# Replacements in a minibinder against a bacterial protein-tyrosine-phosphatase

The binder covers one helix near the C-terminus of a bacterial protein-tyrosine-phosphatase, along with the loop leading into it. This surface mixes aromatic and aliphatic side chains with polar and charged ones.

Target: MNILIVCTANINRSYMAERILKGHLKKGGEKHIHVSSAALLDMKGADADPVAAGLLMENGYDGSGHRSSFLTDRQIDQADLILVMENSQKRLVLDRFPKADGRVRLLKSYSENYSDADPDIQDPYRMSIYHYRVCFSEIYLSVQGLLESLSKRGQR

Starting binder: NLKEEKESLLKLAKNQFENMFKKKKDKKKAIELFRMIFGDDDDIIEELEKIEEKSSKKEFLEKLLKLFEKVIDKHFKKKENQ

Backbone model:
């Protein structure tokens, strides 16, 4: 199973989500679930935002070695599930890649705190450290709900 | 600007904590979320313990959001003085 996580620049939100999800899948011994992340904009291989990397490391996740990846047709073809941060990003993915229809979901929809009136995970870029921590907490809770959903699919 | 940044954060916090209380009204989960955002400062932990111990579920959310606003106001006052 291939999970692709997408945001605008792939230096904050999708980067954090990928690393949190990978960390828990590795700990749980899940060898059949592969996670990658990508950007809607070509950031030309930019490094992770150092604030986001710091938050990952403070919480016991691997923050190292990330480079932004521009979203390609091949990544869309290979993904079984495509996760986005905002409804606007869902529309952009479907506009560029109509073949992704039925495979694109909001990451936040997996969160126990999810509300249809508050569906997006907002970009913390260049905002306060508390904006980054709110963003991290929303992603963390969303990933926990996703992990529960993946576990139910594979019930033994 | 700092005013817009502060208002944005207060709105995000209000939405997140209110959404949490929509279904289960779990004080312990709300405190975990608060600590995830603001860390483990001894003063914050002390205030959270008082709020948890002394408040009904309705009073708890109101007091938690006031503490959130107080911490945020202190942070943005420091930025104004820099």

All structures and outcomes here are computed by prediction, and none is measured. Each round modifies the parent, the best design up to that point, and is compared with it. The binder has 82 residues, so any residue numbered above 100 belongs to the target.

## Round 1: I to V at position 37

Consequence of I to V at position 37: weakened predicted binding. In the binder's second helix, I37 rests against target V134 and makes a backbone hydrogen bond with R133. Valine keeps the V134 contact but loses the bond, perhaps because the shorter side chain seats the helix differently. The parent stays.

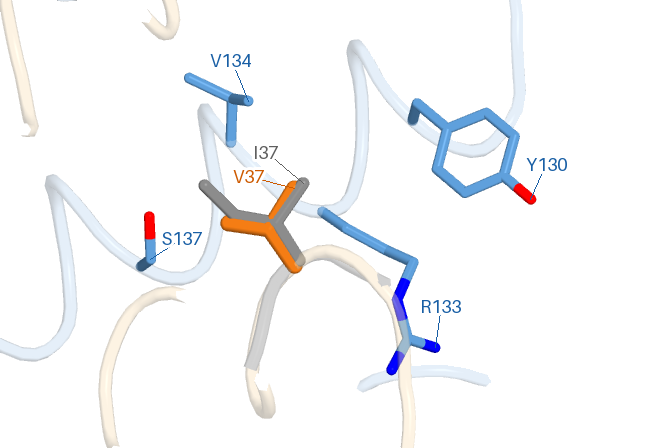
I to V at position 37 near target Y130, R133, V134 and S137, with the old side chain gray, the new one orange and target residues blue. In every panel, a dashed line is a polar contact in that particular model; the text goes by what most predictions agree on, which may be fewer bonds.

## Round 2: K to I at position 29, L to N at position 33

K to I at position 29 and L to N at position 33, applied together, yield a much looser binder in the model. Both lie in helix 2. Isoleucine cannot keep the salt bridge from K29 to target E112. N33 hydrogen-bonds to S137, which leucine only grazed, but this evidently does not compensate. The cost cannot be divided between the two, and both are dropped.

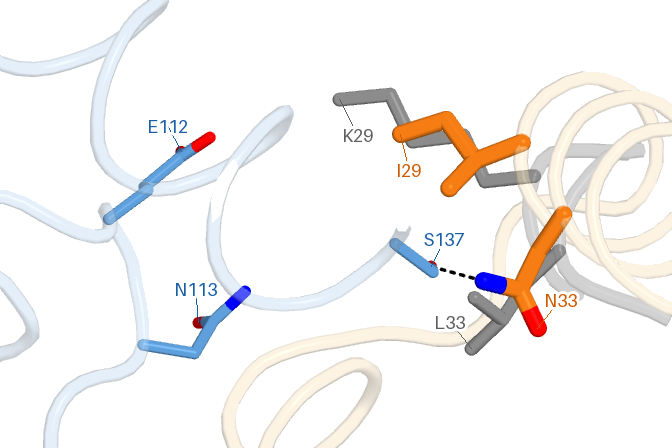
K to I at position 29 and L to N at position 33, with target E112, N113 and S137.

## Round 3: I to M at position 37, F to P at position 38

For predicted binding, I to M at position 37 with F to P at position 38 is strongly detrimental. In the parent, I37 meets target R133 and V134, and F38 lies against Y130. The variant cannot be placed reliably on the target, so its contacts are unknown. Proline removes an aromatic ring and may distort helix 2, though methionine could share the blame. Neither is kept.

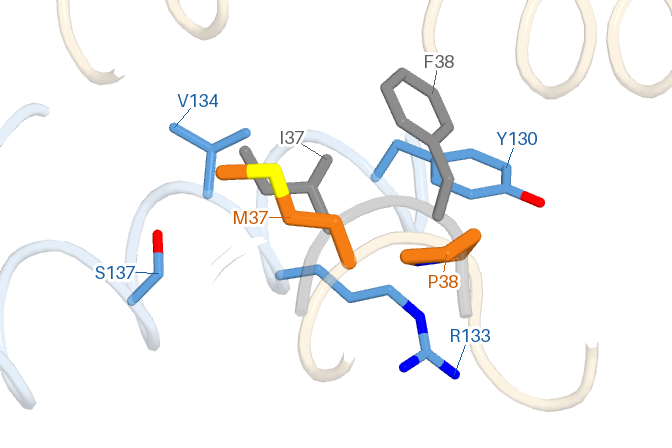
I to M at position 37 and F to P at position 38, with target Y130, R133, V134 and S137.

## Round 4: E to Q at position 5

Consequence of E to Q at position 5: strengthened predicted binding. Early in helix 1, E5 hydrogen-bonds to the backbone of target S128. Glutamine keeps that bond, adds one to the R126 backbone and leans against M127. Its amide can donate hydrogen bonds as well as accept them, which probably suits this exposed loop backbone. Although binder L9 loses its backbone bond with H131, the variant becomes the parent.

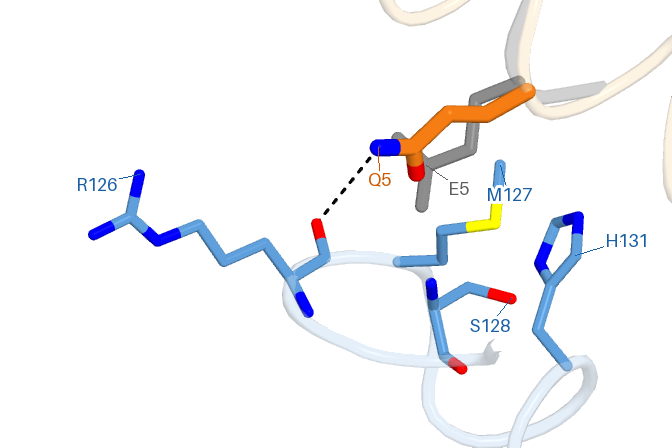
E to Q at position 5, with target R126, M127, S128 and H131.

## Round 5: L to A at position 9, L to I at position 12

L to A at position 9 and L to I at position 12 give a far looser predicted binder. Alanine gives up the side-chain contacts of L9 with target Y130 and H131, making only a backbone bond with H131. Position 12 shifts from Q122 to V134, and binder Q5 loses its bonds with S128 and H131. Together the changes seem to unseat the start of helix 1, and they are discarded.

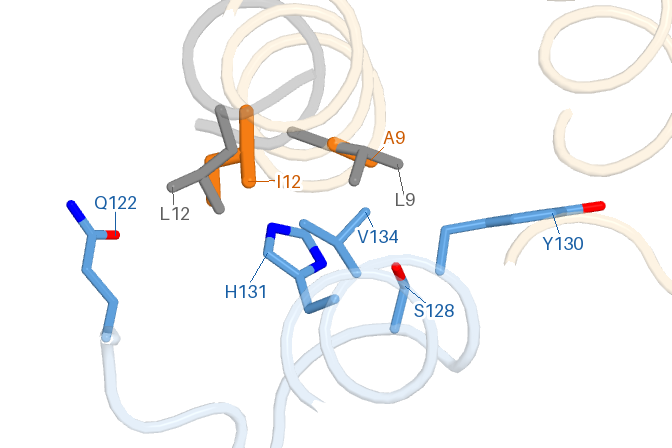
L to A at position 9 and L to I at position 12, with target Q122, S128, Y130, H131 and V134.

## Round 6: Q to L at position 16, H to Y at position 75

As far as predicted binding goes, Q to L at position 16 with H to Y at position 75 is beneficial. In helix 1, leucine trades a hydrogen bond to target S137 for light contact with N113, V134, S137 and E138. In helix 4, histidine reached only Y130, whereas the larger tyrosine spans S128, I129 and Y130. Elsewhere, binder E32 gains a hydrogen bond to Y140 and K29 loses its salt bridge. Broader packing may explain the gain, and both replacements carry forward.

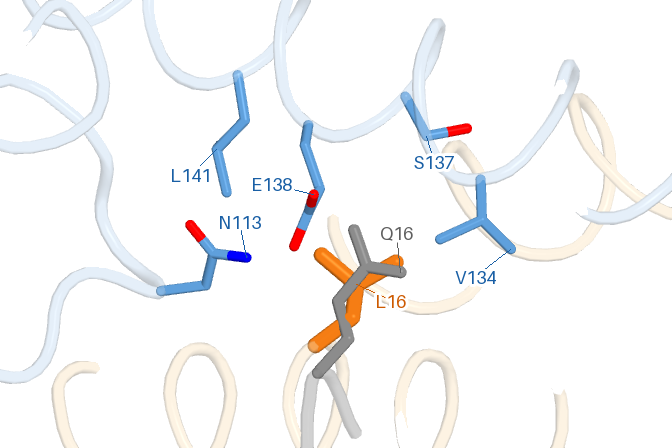
Q to L at position 16, with target N113, V134, S137, E138 and L141.

## Round 7: N to T at position 19, L to F at position 33

Consequence of N to T at position 19 with L to F at position 33: weakened predicted binding. In helix 1, threonine only brushes target N113, against which asparagine sat. F33 extends the leucine's L141 contact to S137 and Y140, but binder E32 and M36 both lose Y140. The ring may be displacing its neighbors. The parent is unchanged.

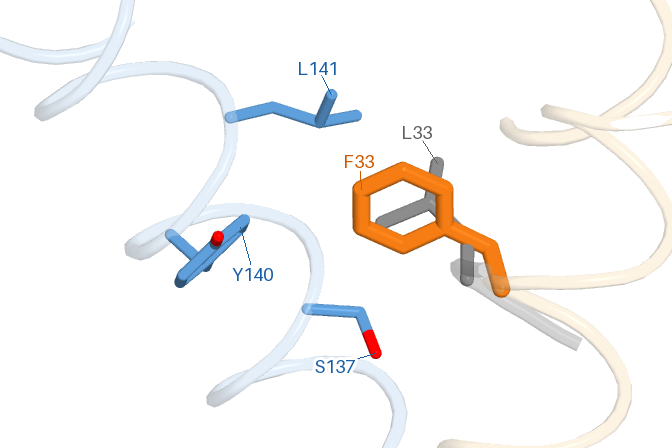
L to F at position 33, with target S137, Y140 and L141.

## Round 8: L to F at position 33, F to P at position 76

L to F at position 33, now paired with F to P at position 76, yields a much looser binder in the model. F33 again reaches target Y140 as binder E32 and M36 lose it. F76 only skimmed S128, so the larger drop may reflect proline disturbing helix 4 beside Y75. The pair is rejected.

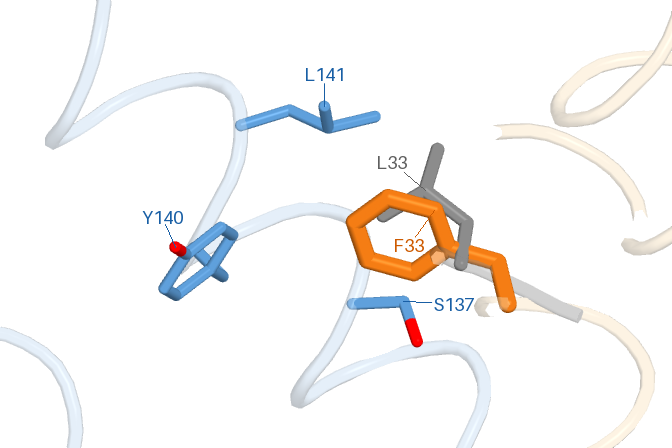
L to F at position 33 in this second pairing, with target S137, Y140 and L141.

## Round 9: K to V at position 24, K to I at position 54

For predicted binding, K to V at position 24 with K to I at position 54 is beneficial. At the end of helix 1, valine keeps contact with target E112 but gives up the lysine's salt bridge, which binder K29 takes over. Binder K23 replaces N19 against N113, and Q5 regains a bond to the R126 backbone, while E32 loses Y140. Position 54, in a loop, stays clear of the target. The contacts do not single out a cause, and both replacements enter the parent.

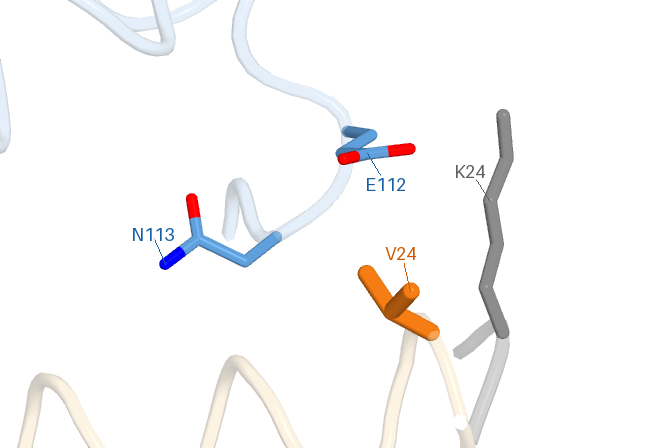
K to V at position 24, with target E112 and N113.

## Round 10: L to A at position 33, Y to W at position 75

Consequence of L to A at position 33 with Y to W at position 75: greatly weakened predicted binding. Alanine scarcely reaches target L141, where leucine made firm contact. Tryptophan covers the same S128, I129 and Y130 as tyrosine, and binder Q5 loses its R126 bond. Lost packing at position 33 is a plausible cause, although the bulkier ring cannot be cleared. Neither is retained.

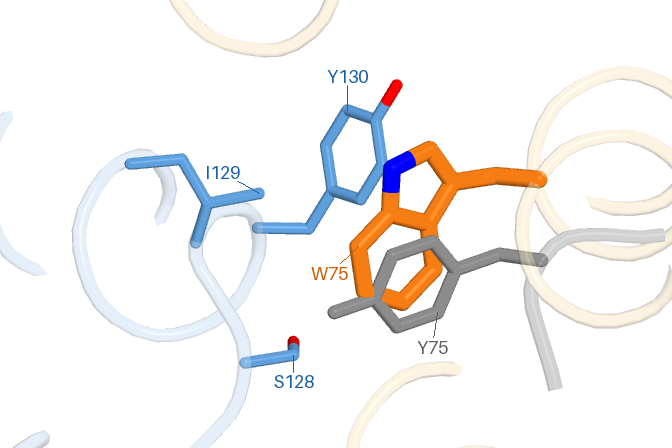
Y to W at position 75, with target S128, I129 and Y130.

## Round 11: A to S at position 13

A to S at position 13 yields a binder predicted to be about equivalent to the parent. Alanine, in helix 1, makes no lasting contact, and serine just brushes target V134 without a hydrogen bond. Binder D40 gains contact with Y130 while M36 loses Y140. The small hydroxyl appears to be tolerated, and the parent stands.

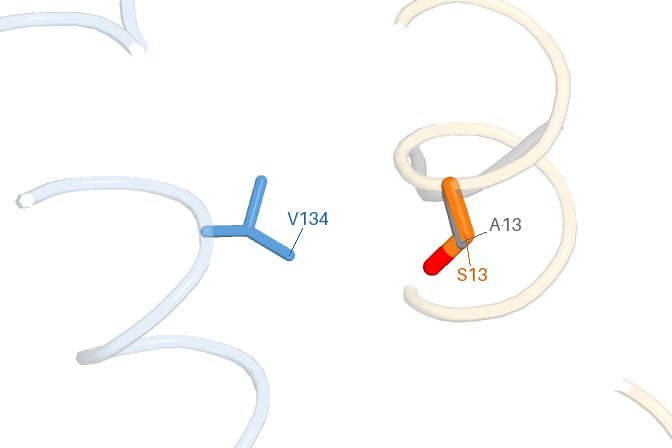
A to S at position 13, with target V134.

## Round 12: Q to E at position 5, E to P at position 7

In the model, Q to E at position 5 with E to P at position 7 is strongly detrimental to binding. The binder takes a new pose in which position 5 loses all its contacts with target R126, M127, S128 and H131. P7 grazes Q122 and H131, where glutamate made no contact. Since E5 did engage the target in the starting design, proline probably adds to the damage by disturbing helix 1. Both are dropped.

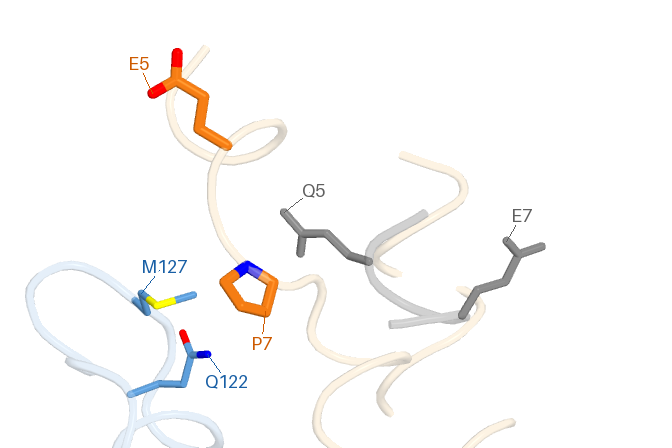
Q to E at position 5 and E to P at position 7, with the old binder laid onto the new pose near target Q122 and M127.

## Round 13: L to Y at position 16, M to I at position 36

Consequence of L to Y at position 16 with M to I at position 36: weakened predicted binding. Tyrosine turns light contacts into hydrogen bonds with target S137 and packing against S137 and E138. In helix 2, isoleucine keeps F136 and S137 but misses Y140, which methionine reached. Binder Q5, L12 and M20 lose contacts with H131, Q122 and L141 respectively, so the large ring may be shifting helix 1. The parent stays.

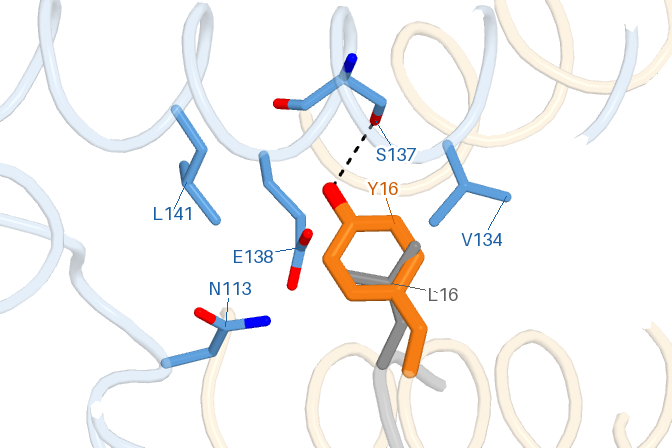
L to Y at position 16, with target N113, V134, S137, E138 and L141.

## Round 14: L to M at position 9, D to E at position 40

L to M at position 9 and D to E at position 40 give a looser predicted binder. Methionine keeps target Y130 and H131 and adds V134. In the loop after helix 2, glutamate loses the salt bridge from D40 to R133 despite having the same charge. Side-chain length may matter there, although this pair does not isolate it. Neither carries forward.

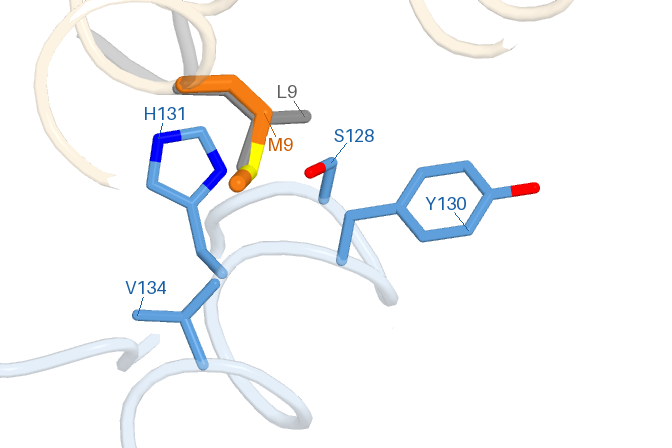
L to M at position 9, with target S128, Y130, H131 and V134.

## Round 15: E to K at position 46

As far as predicted binding goes, E to K at position 46 is essentially neutral. Neither side chain engages the target from this site in helix 3, which likely explains why reversing the charge matters so little. The parent keeps glutamate.

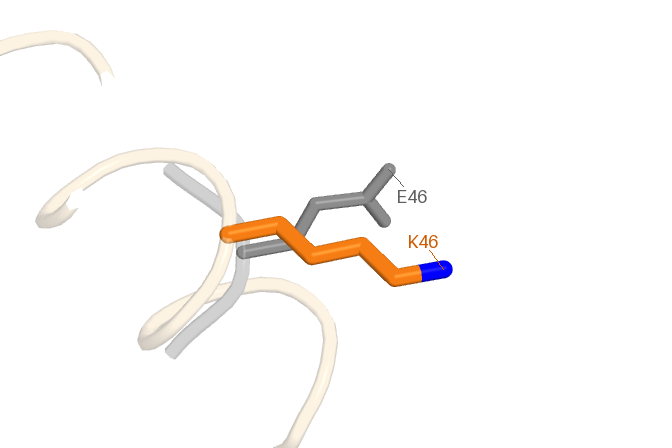
E to K at position 46, with no target residue close enough to be drawn.

## Round 16: Y to I at position 75

Y to I at position 75 yields a looser binder in the model. Isoleucine holds target Y130 but loses S128 and I129, and binder Q5 loses its bonds to the R126 and S128 backbone. This lone replacement suggests that the tyrosine ring both covers the start of the target helix and steadies the nearby loop contacts. Y75 stays.

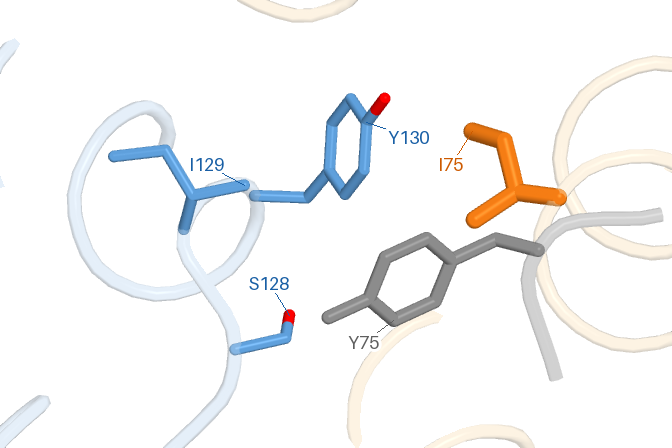
Y to I at position 75, with target S128, I129 and Y130.

## The resulting design

The best design comes from round 9 and carries Q5, L16, V24, I54 and Y75. It is predicted to bind far better than the starting binder, and its interface is modelled with confidence.

Final binder: NLKEQKESLLKLAKNLFENMFKKVKDKKKAIELFRMIFGDDDDIIEELEKIEEISSKKEFLEKLLKLFEKVIDKYFKKKENQ

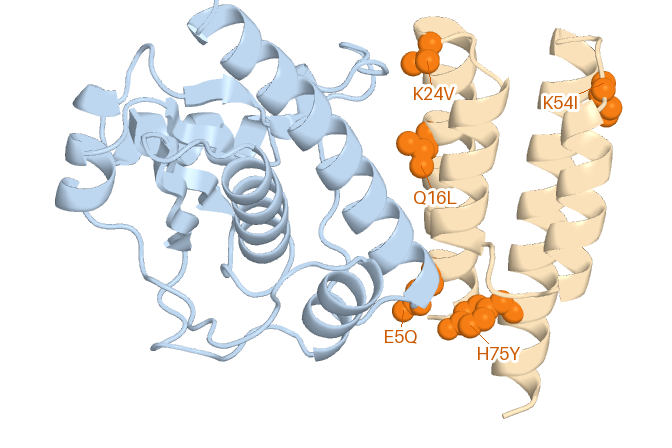
The final complex, with the target pale blue, the binder pale orange and the side chains that differ from the start as orange spheres.

## What this target wants from a binder

Single replacements give the clearest preferences. The predictions favor glutamine over glutamate at binder position 5, facing the backbone of target R126 and S128. They favor isoleucine over valine at 37, against R133 and V134, and tyrosine over isoleucine at 75, across S128 to Y130.

Paired replacements give less certain guidance. Around target Y130, H131 and Q122, the favored design uses binder L9, L12 and F38, with S8 hydrogen-bonding to H131. Farther along the target helix, it sets medium-sized nonpolar side chains, M20, L33 and M36, against F136, Y140 and L141, with L16 in light contact nearby. At the edges, binder K29 pairs with target E112 and binder D40 with R133.

The predictions argue against proline in the binder's helices and against small, polar or aromatic substitutes for L33, though each was tried only alongside another change. They also caution against adding local contacts at the expense of neighboring ones. Serine at position 13 and lysine at 46 make little predicted difference.